Designing a minibinder against a Bacteroidota DNA topoisomerase IV

The site on this target, DNA topoisomerase IV from Bacteroidota, mixes aromatic and aliphatic side chains with charged ones. A binder must cover the greasy surfaces without leaving nearby polar groups stranded. All complexes here are computer models, and the binding outcomes are predictions drawn from them, not measurements.

Target sequence: MEKIILFLFALICFKSYSQNCKEVRTGKFIIENKDYGGSIIIRTENSQEEIVEQLNIHSKFDVTWIDDCNYALSNKVKIKGSEYAFLKGKKTDTIFIQIMKTTANSYTFKATSNFSEFETVGIAKKKL

The starting binder, a helical protein of 63 residues: MEDKELLKDKKIRRIFRRIAERAKRGEYEDPVTEIDARIYPTIDRLLEILDEVDELEEEEEEE

Modelled complex:
Amino acid sequence: MEKIILFLFALICFKSYSQNCKEVRTGKFIIENKDYGGSIIIRTENSQEEIVEQLNIHSKFDVTWIDDCNYALSNKVKIKGSEYAFLKGKKTDTIFIQIMKTTANSYTFKATSNFSEFETVGIAKKKL
Amino acid sequence: MEDKELLKDKKIRRIFRRIAERAKRGEYEDPVTEIDARIYPTIDRLLEILDEVDELEEEEEEE
Repeated sequence: MEKIILFLFALICFKSYSQNCKEVRTGKFIIENKDYGGSIIIRTENSQEEIVEQLNIHSKFDVTWIDDCNYALSNKVKIKGSEYAFLKGKKTDTIFIQIMKTTANSYTFKATSNFSEFETVGIAKKKL
Repeated sequence: MEDKELLKDKKIRRIFRRIAERAKRGEYEDPVTEIDARIYPTIDRLLEILDEVDELEEEEEEE
């Protein structure tokens, strides 16, 4: 009885999580940062632009969806602004994003990669 | 050489120094996942570049 209740709670969480991820699959978002103000994310079904105004960075990635809540960023290119050599990666570099929790106006995410041992967690807020 | 030219902007240099120093302390501030992930393996080199640009600016001010 108790194990069945715990199992049903887990199933409910999975369903809610998956449906909520679709609501942030595409759109415009802001990730705030106290060191440089923040970044702007513009995501379509197959691409993501990232803009960090204070660092003069404007890049575009290819987006590949693994499932509703997980996607990969690859093939980074500069759209405009500066390109710092110490931030330049290899063409095989991939960033993996897991959307973890969504609200009406935000989502949390975990970012990992195939070129660094560290993971990061952040919050993105919807921009109208 | 290109990085040193781009880093002549004092505001940008201060921002990258703060990011690199936080990464060295294991403090992760993430709204741009690529920057954090790439800075971590290059922290010492980035700080070296920032110090070199600071030294060049000091020499120019003395002239």

Each step mutates the current lead, initially this binder, and is compared with it.

1. What happens with leucine 6 to threonine in helix 1, isoleucine 12 to tryptophan in helix 2 and proline 31 to phenylalanine in the central loop? Predicted affinity decreases sharply, and the mutations are dropped. Binder Thr6 loses target Ser82, and Trp12 gives up target Leu55 while gaining a hydrogen bond to the Gln54 backbone. The new Phe31 only grazes the target, so its greasy ring probably earns little.

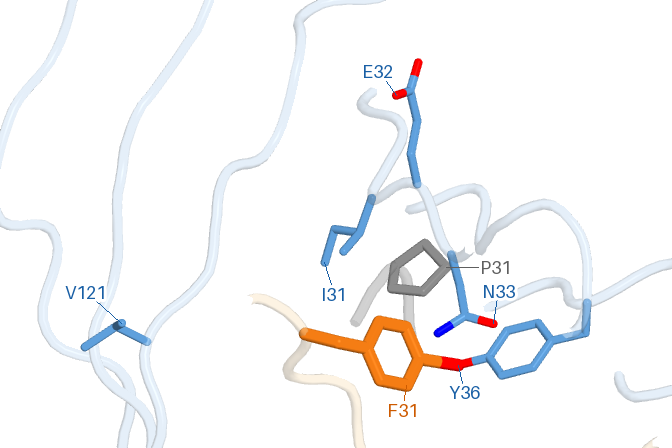
Proline 31 to phenylalanine near target Ile31, Asn33 and Tyr36, with the old binder overlaid on the new pose: old side chain gray, new orange, target blue. Dashes in these pictures mark polar contacts in a single prediction; a bond that most other predictions lack is treated as absent in the text.

2. How do arginine 18 to lysine, threonine 33 to aspartate and arginine 38 to leucine fare? Predicted affinity holds level, and the lead stays. The binder loses its salt bridges to target Asp35 and Asp93, but Leu38 removes a positive charge beside target Lys76. Binder Asp33 hydrogen-bonds to target Tyr36 and Ser39, yet sits near the like-charged Glu50. Gains and losses may cancel.

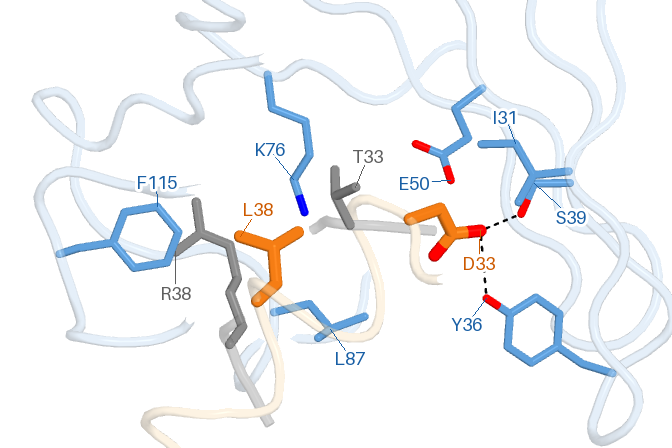
Arginine 38 to leucine and threonine 33 to aspartate, with target Tyr36, Ser39, Glu50, Lys76 and Phe115.

3. What about phenylalanine 16 to leucine, glutamate 29 to glutamine and arginine 38 to alanine? This is a poorer predicted binder and is set aside. In helix 2, Leu16 no longer reaches target Tyr84 or Leu87; in helix 3, Ala38 scarcely meets target Phe115. Binder Gln29 forfeits the salt bridge to target Lys34. The smaller side chains probably leave hydrophobic surface uncovered.

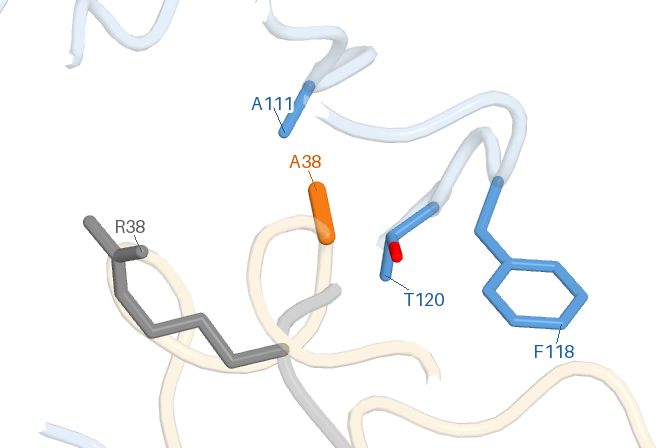
Arginine 38 to alanine, with the old binder overlaid on the new pose and target Ala111, Phe118 and Thr120 shown.

4. What follows from leucine 6 to tyrosine, isoleucine 12 to valine, arginine 18 to glutamate and arginine 22 to glutamine? The set is expected to reduce affinity and is discarded. Binder Tyr6 adds contact with target Glu83, and Val12 keeps its partners. The likelier cost lies at target Asp35, which loses its salt bridges from helix 2 and now faces the binder's negative Glu18.

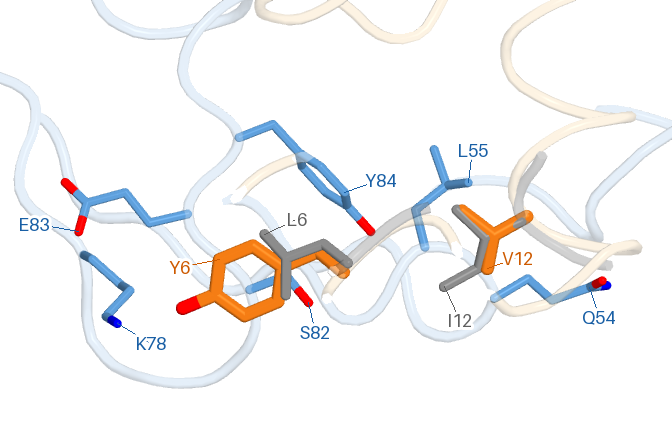
Leucine 6 to tyrosine and isoleucine 12 to valine, beside target Leu55, Ser82, Glu83 and Tyr84.

5. How does helix 3 take glutamate 34 to threonine and arginine 38 to tyrosine? Predicted affinity increases, making this the current lead. Binder Glu34 sat near the like-charged target Glu50, whereas Thr34 hydrogen-bonds to it. Binder Tyr38 removes the positive charge beside target Lys76 and adds Phe61, Gly89 and Ile95 to this position's contacts. Salt bridges to target Lys76 and Asp93 disappear, suggesting that neutral, well-fitted side chains suit this pocket better.

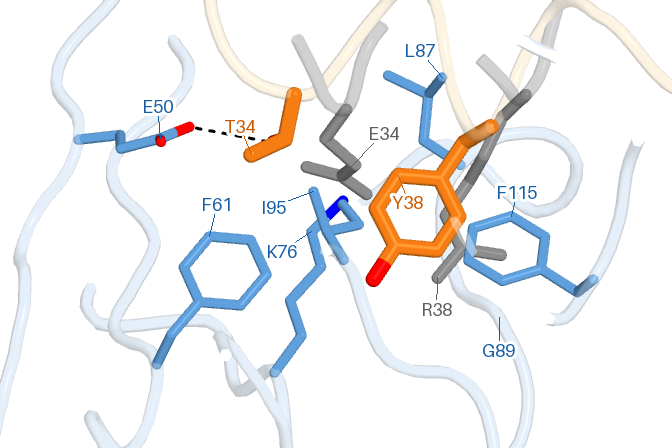
Arginine 38 to tyrosine and glutamate 34 to threonine, among target Glu50, Phe61, Lys76, Leu87, Ile95 and Phe115.

6. What comes of isoleucine 15 to leucine, threonine 34 to phenylalanine, alanine 37 to tryptophan and tyrosine 40 to histidine? The combination is predicted to be harmful and is not kept. Binder Leu15 retains its partners, but Phe34 has no hydroxyl for target Glu50, and His40 loses target Ser116 and Glu117. Binder Trp37 touches much more of the target, so the added bulk may fit poorly despite its reach.

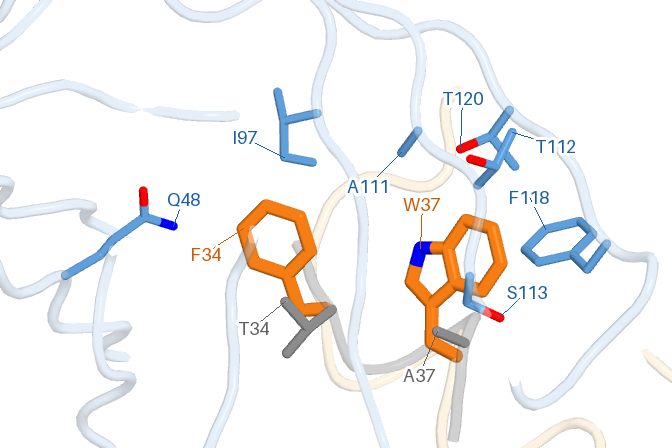
Threonine 34 to phenylalanine and alanine 37 to tryptophan, near target Ile97, Ala111, Ser113 and Phe118.

7. Where do isoleucine 15 to alanine, tyrosine 28 to phenylalanine and aspartate 36 to glutamate take the design? They are predicted to be harmless but no help, so the lead stands. Binder Ala15 loses target Gln54 and Leu55. Perhaps in compensation, the longer Glu36 hydrogen-bonds to target Asn33 and Tyr36, while the binder's Phe28 keeps its ring against target Phe118.

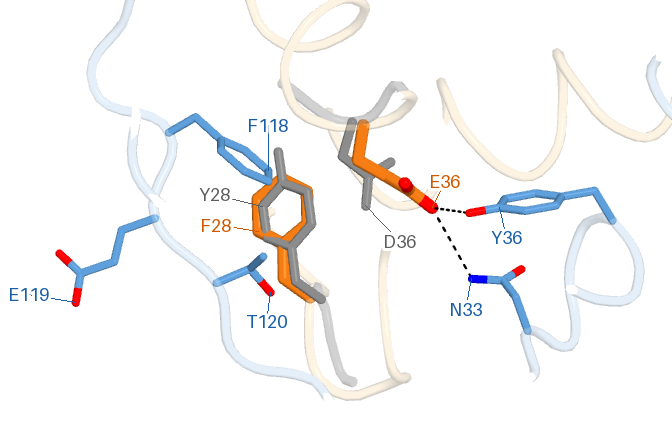
Tyrosine 28 to phenylalanine and aspartate 36 to glutamate, with target Asn33, Tyr36, Phe118 and Thr120.

8. What is the effect of leucine 7 to phenylalanine and phenylalanine 16 to methionine? Predicted affinity falls, and neither is retained. Binder Phe7 meets target Tyr84 just as leucine did. Binder Met16 loses target Leu87, and a flexible chain may fill this hydrophobic patch less well than a flat ring.

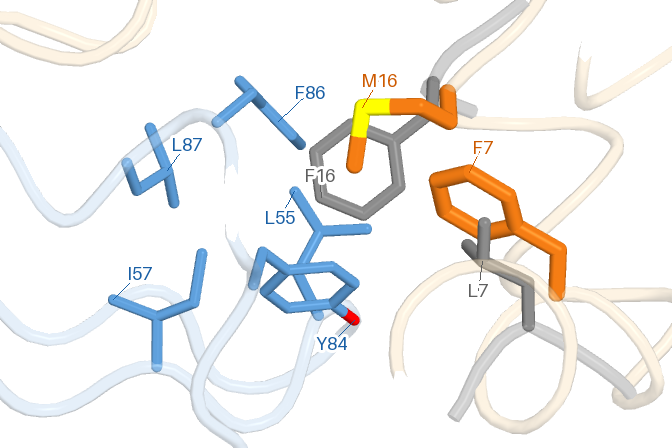
Phenylalanine 16 to methionine and leucine 7 to phenylalanine, beside target Leu55, Tyr84, Phe86 and Leu87.

9. How about leucine 6 to valine, threonine 34 to serine and alanine 37 to leucine? The result is a poorer predicted binder, leaving the lead in place. Binder Ser34 still hydrogen-bonds to target Glu50 but, lacking threonine's methyl group, loses Phe61 and Ile95. Binder Val6 keeps its partners, although nearby Asp3 slips off target Tyr84 and Ala85. These losses may outweigh Leu37's new contact with target Phe115.

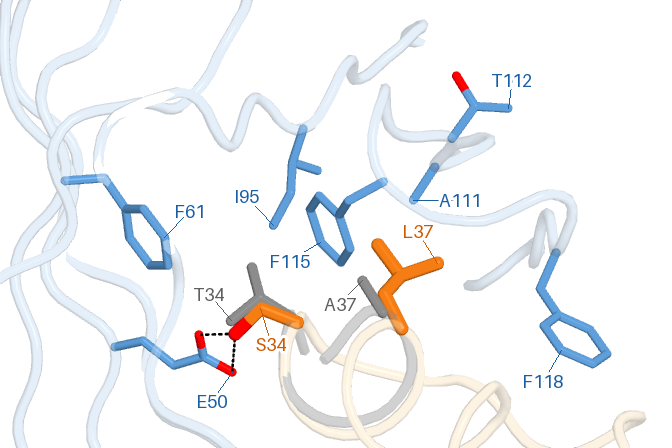
Alanine 37 to leucine and threonine 34 to serine, with target Glu50, Phe61, Ile95, Phe115 and Phe118.

10. What do arginine 22 to lysine, glutamate 29 to valine and proline 31 to asparagine bring? Predicted affinity is about the same, and the lead is unchanged. Binder Lys22 preserves the salt bridge to target Asp35, and Val29 hardly engages. Binder Asn31 adds hydrogen bonds to the backbone of target Glu32 and Ile123, possibly offset as neighboring Asp30 loses its backbone bond to target Asn33.

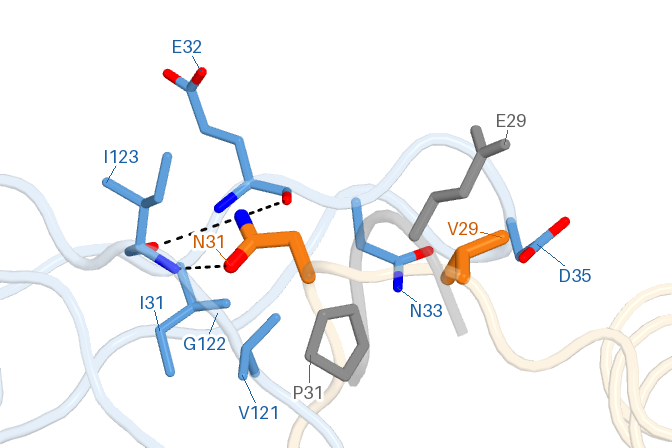
Proline 31 to asparagine and glutamate 29 to valine, near target Glu32, Asn33, Asp35 and Ile123.

11. How do arginine 22 to tyrosine, aspartate 36 to tyrosine and tyrosine 38 to methionine compare? No real change in affinity is expected, and they are not adopted. The binder's Tyr22 cannot form the salt bridge to target Asp35, and Met38 keeps only target Leu87 and Phe115. The ring at binder position 36 gains target Thr120, but the contacts do not fully explain the tie.

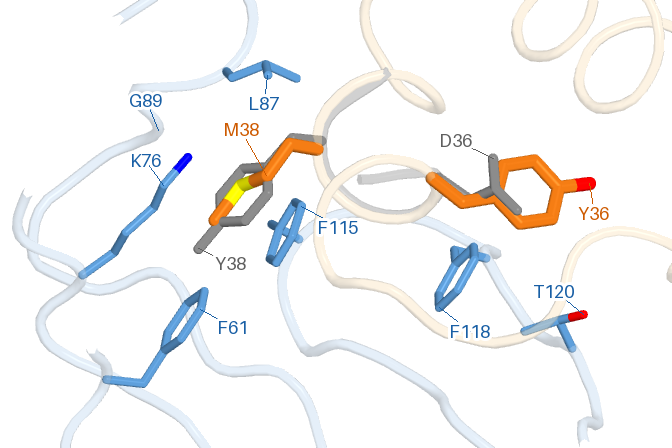
Tyrosine 38 to methionine and aspartate 36 to tyrosine, among target Leu87, Phe115, Phe118 and Thr120.

12. What results from phenylalanine 16 to tyrosine, valine 32 to isoleucine and aspartate 36 to phenylalanine? Together they are expected to reduce affinity, so the lead remains. Binder Tyr16 brings a hydroxyl to a greasy patch and loses target Leu87. In the loop, Ile32 lacks valine's backbone hydrogen bond to target Tyr36, while binder Phe36 finds no new partner.

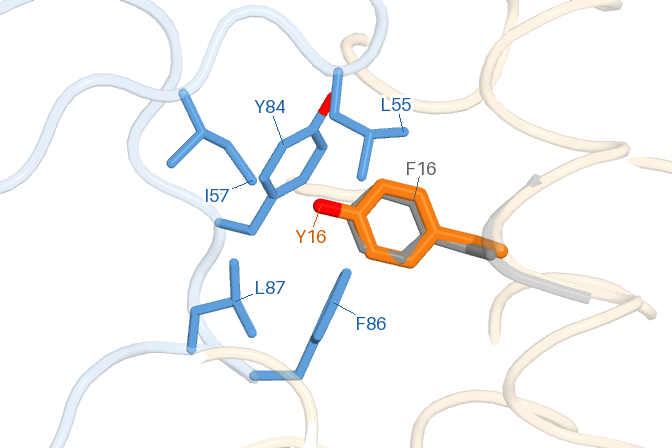
Phenylalanine 16 to tyrosine, with target Leu55, Ile57, Tyr84, Phe86 and Leu87.

13. And leucine 6 to methionine with phenylalanine 16 to tyrosine? Predicted affinity decreases, and the pair is dropped. Binder Met6 adds target Glu83, and Tyr16 keeps all of phenylalanine's partners, so these contacts do not explain the decline. Burying the hydroxyl may be costly, which would also fit step 12.

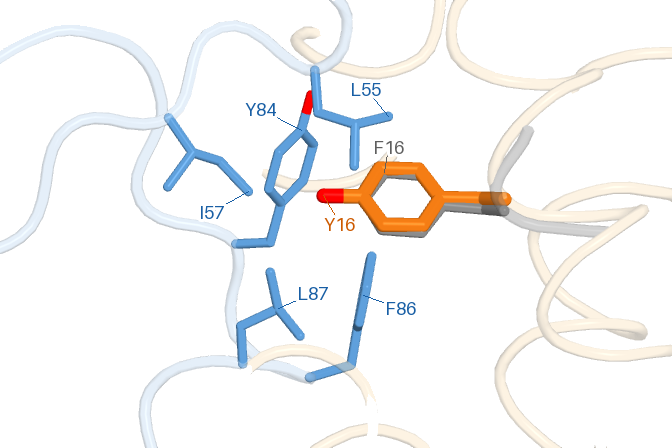
Phenylalanine 16 to tyrosine, beside target Leu55, Tyr84, Phe86 and Leu87.

14. What happens with isoleucine 19 to valine, proline 31 to asparagine and threonine 33 to serine? The set is expected to enhance affinity and becomes the current lead. Binder Ser33 hydrogen-bonds to target Tyr36, where threonine had only glancing contacts, and Val19 adds target Asp35. Binder Asn31 again bonds to the backbone of target Glu32 and Ile123. Since it also appears in the neutral step 10, the benefit may depend on the combination.

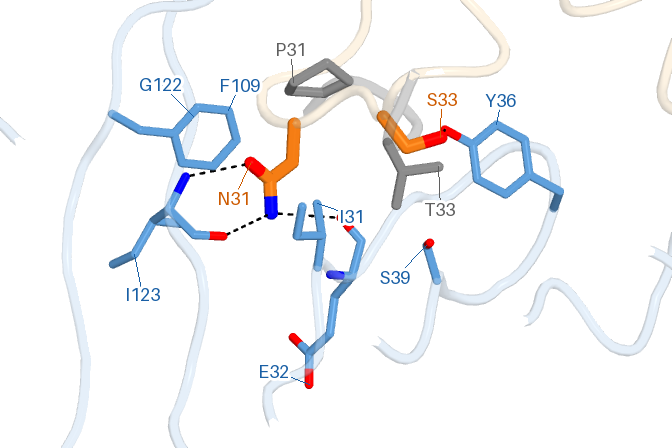
Proline 31 to asparagine and threonine 33 to serine, with target Glu32, Tyr36, Ser39 and Ile123.

15. What about glutamate 2 to serine, alanine 23 to leucine, alanine 37 to isoleucine and threonine 42 to valine? This is a better predicted binder and takes over as the current lead. Binder Leu23 reaches target Phe118, which alanine did not, and Ile37 adds target Phe115 to Ile95 and Phe118. Binder positions 2 and 42 make little or no contact, so fuller cover of these aromatic rings is the likely, though unisolated, cause.

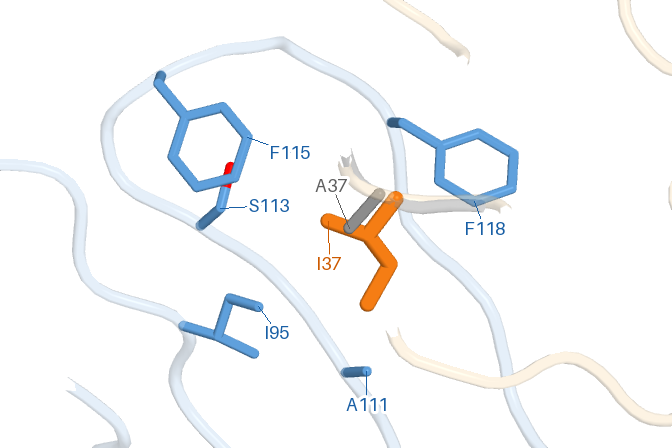
Alanine 37 to isoleucine, among target Ile95, Ala111, Ser113, Phe115 and Phe118.

16. How do phenylalanine 16 to isoleucine, asparagine 31 to histidine and isoleucine 39 to tryptophan fare? Predicted affinity drops steeply, and none is kept. Binder Ile16 loses target Phe86 and Leu87, while His31 gives up the bonds to the backbone of target Glu32 and Ile123. Binder Trp39 spreads onto target Leu55 and Phe86, apparently without making up the loss.

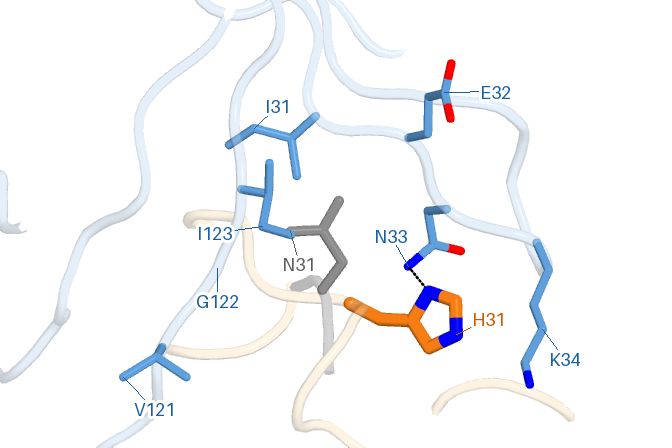
Asparagine 31 to histidine, near target Glu32, Asn33, Lys34 and Ile123.

17. What follows from phenylalanine 16 to histidine, arginine 22 to tyrosine and proline 41 to serine? They are predicted to be harmful, and the lead holds. The more polar His16 loses target Leu87, Tyr22 gives up the salt bridge to target Asp35, and Ser41 shifts from target Ser116 to Phe115. Binder Tyr22 was tolerated in step 11, which casts more suspicion on histidine.

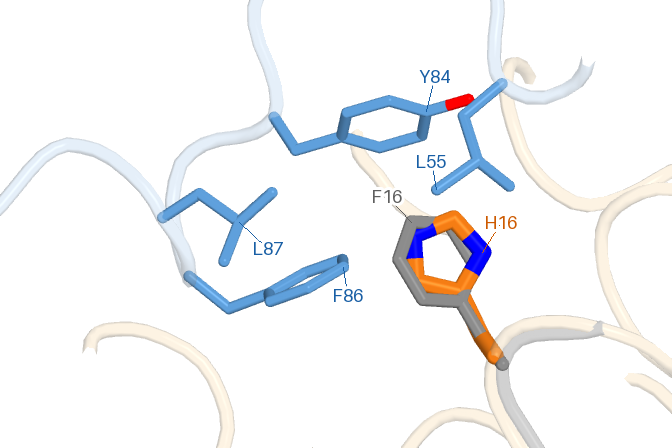
Phenylalanine 16 to histidine, with target Leu55, Tyr84, Phe86 and Leu87.

18. What comes of aspartate 3 to glutamine, phenylalanine 16 to glutamine, asparagine 31 to aspartate and isoleucine 39 to methionine? This much poorer predicted binder is discarded. Binder Gln3 loses the hydrogen bonds to the backbone of target Ala85 and Phe86, Gln16 only skims the hydrophobic patch, and Met39 trades target Leu87 for Phe86. Binder Asp31, lacking asparagine's side-chain donor, loses target Glu32 and Ile123. Several anchors seem to loosen together.

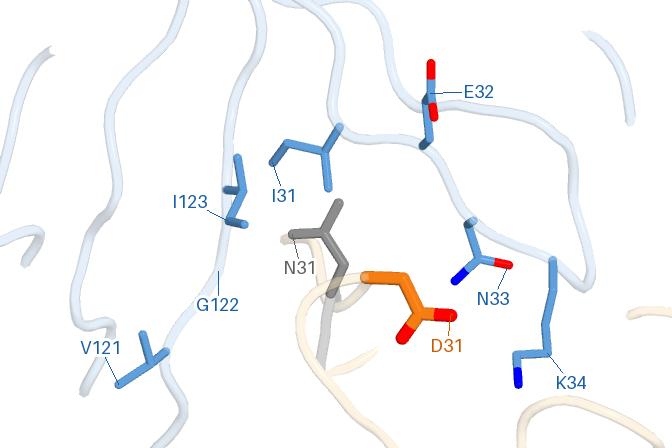
Asparagine 31 to aspartate, beside target Glu32, Asn33, Lys34 and Ile123.

The best design comes from step 15 and carries the mutations of steps 5, 14 and 15. It is a far better predicted binder than the start, with a confidently modeled interface.

Final sequence: MSDKELLKDKKIRRIFRRVAERLKRGEYEDNVSTIDIYIYPVIDRLLEILDEVDELEEEEEEE

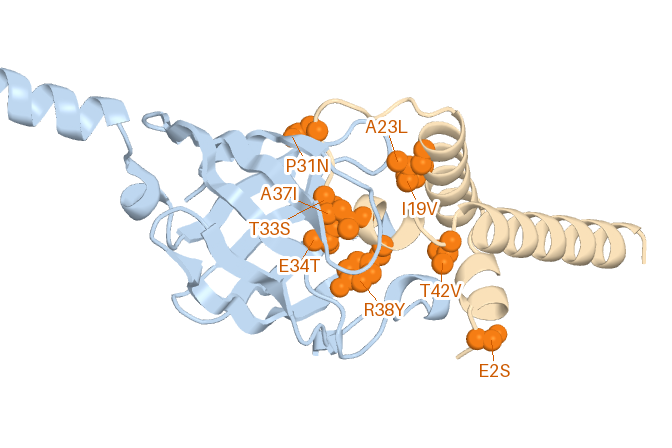
The final complex, with the target pale blue, the binder pale orange and side chains that differ from the start as orange spheres.

What does this target want? Because mutations came in groups, each preference is an inference. The predictions favor phenylalanine at binder position 16, against target Leu55, Tyr84, Phe86 and Leu87; every replacement tried belongs to a poorer design. In helix 3 they favor threonine at 34, offering a hydroxyl to target Glu50 and a methyl to Phe61 and Ile95, and tyrosine at 38, although methionine was tolerated. Isoleucine at 37 and leucine at 23 cover the target's Phe115 and Phe118 region.

Among polar contacts, the predictions favor binder Asn31 against the target's backbone, Ser33 at target Tyr36, Asp3 at the backbone of target Ala85 and Phe86, and a positive charge at binder position 18 or 22 for target Asp35. They argue against like charges beside target Asp35, Glu50 or Lys76, polar groups at binder position 16, and bulky rings at 31, 34 or 37.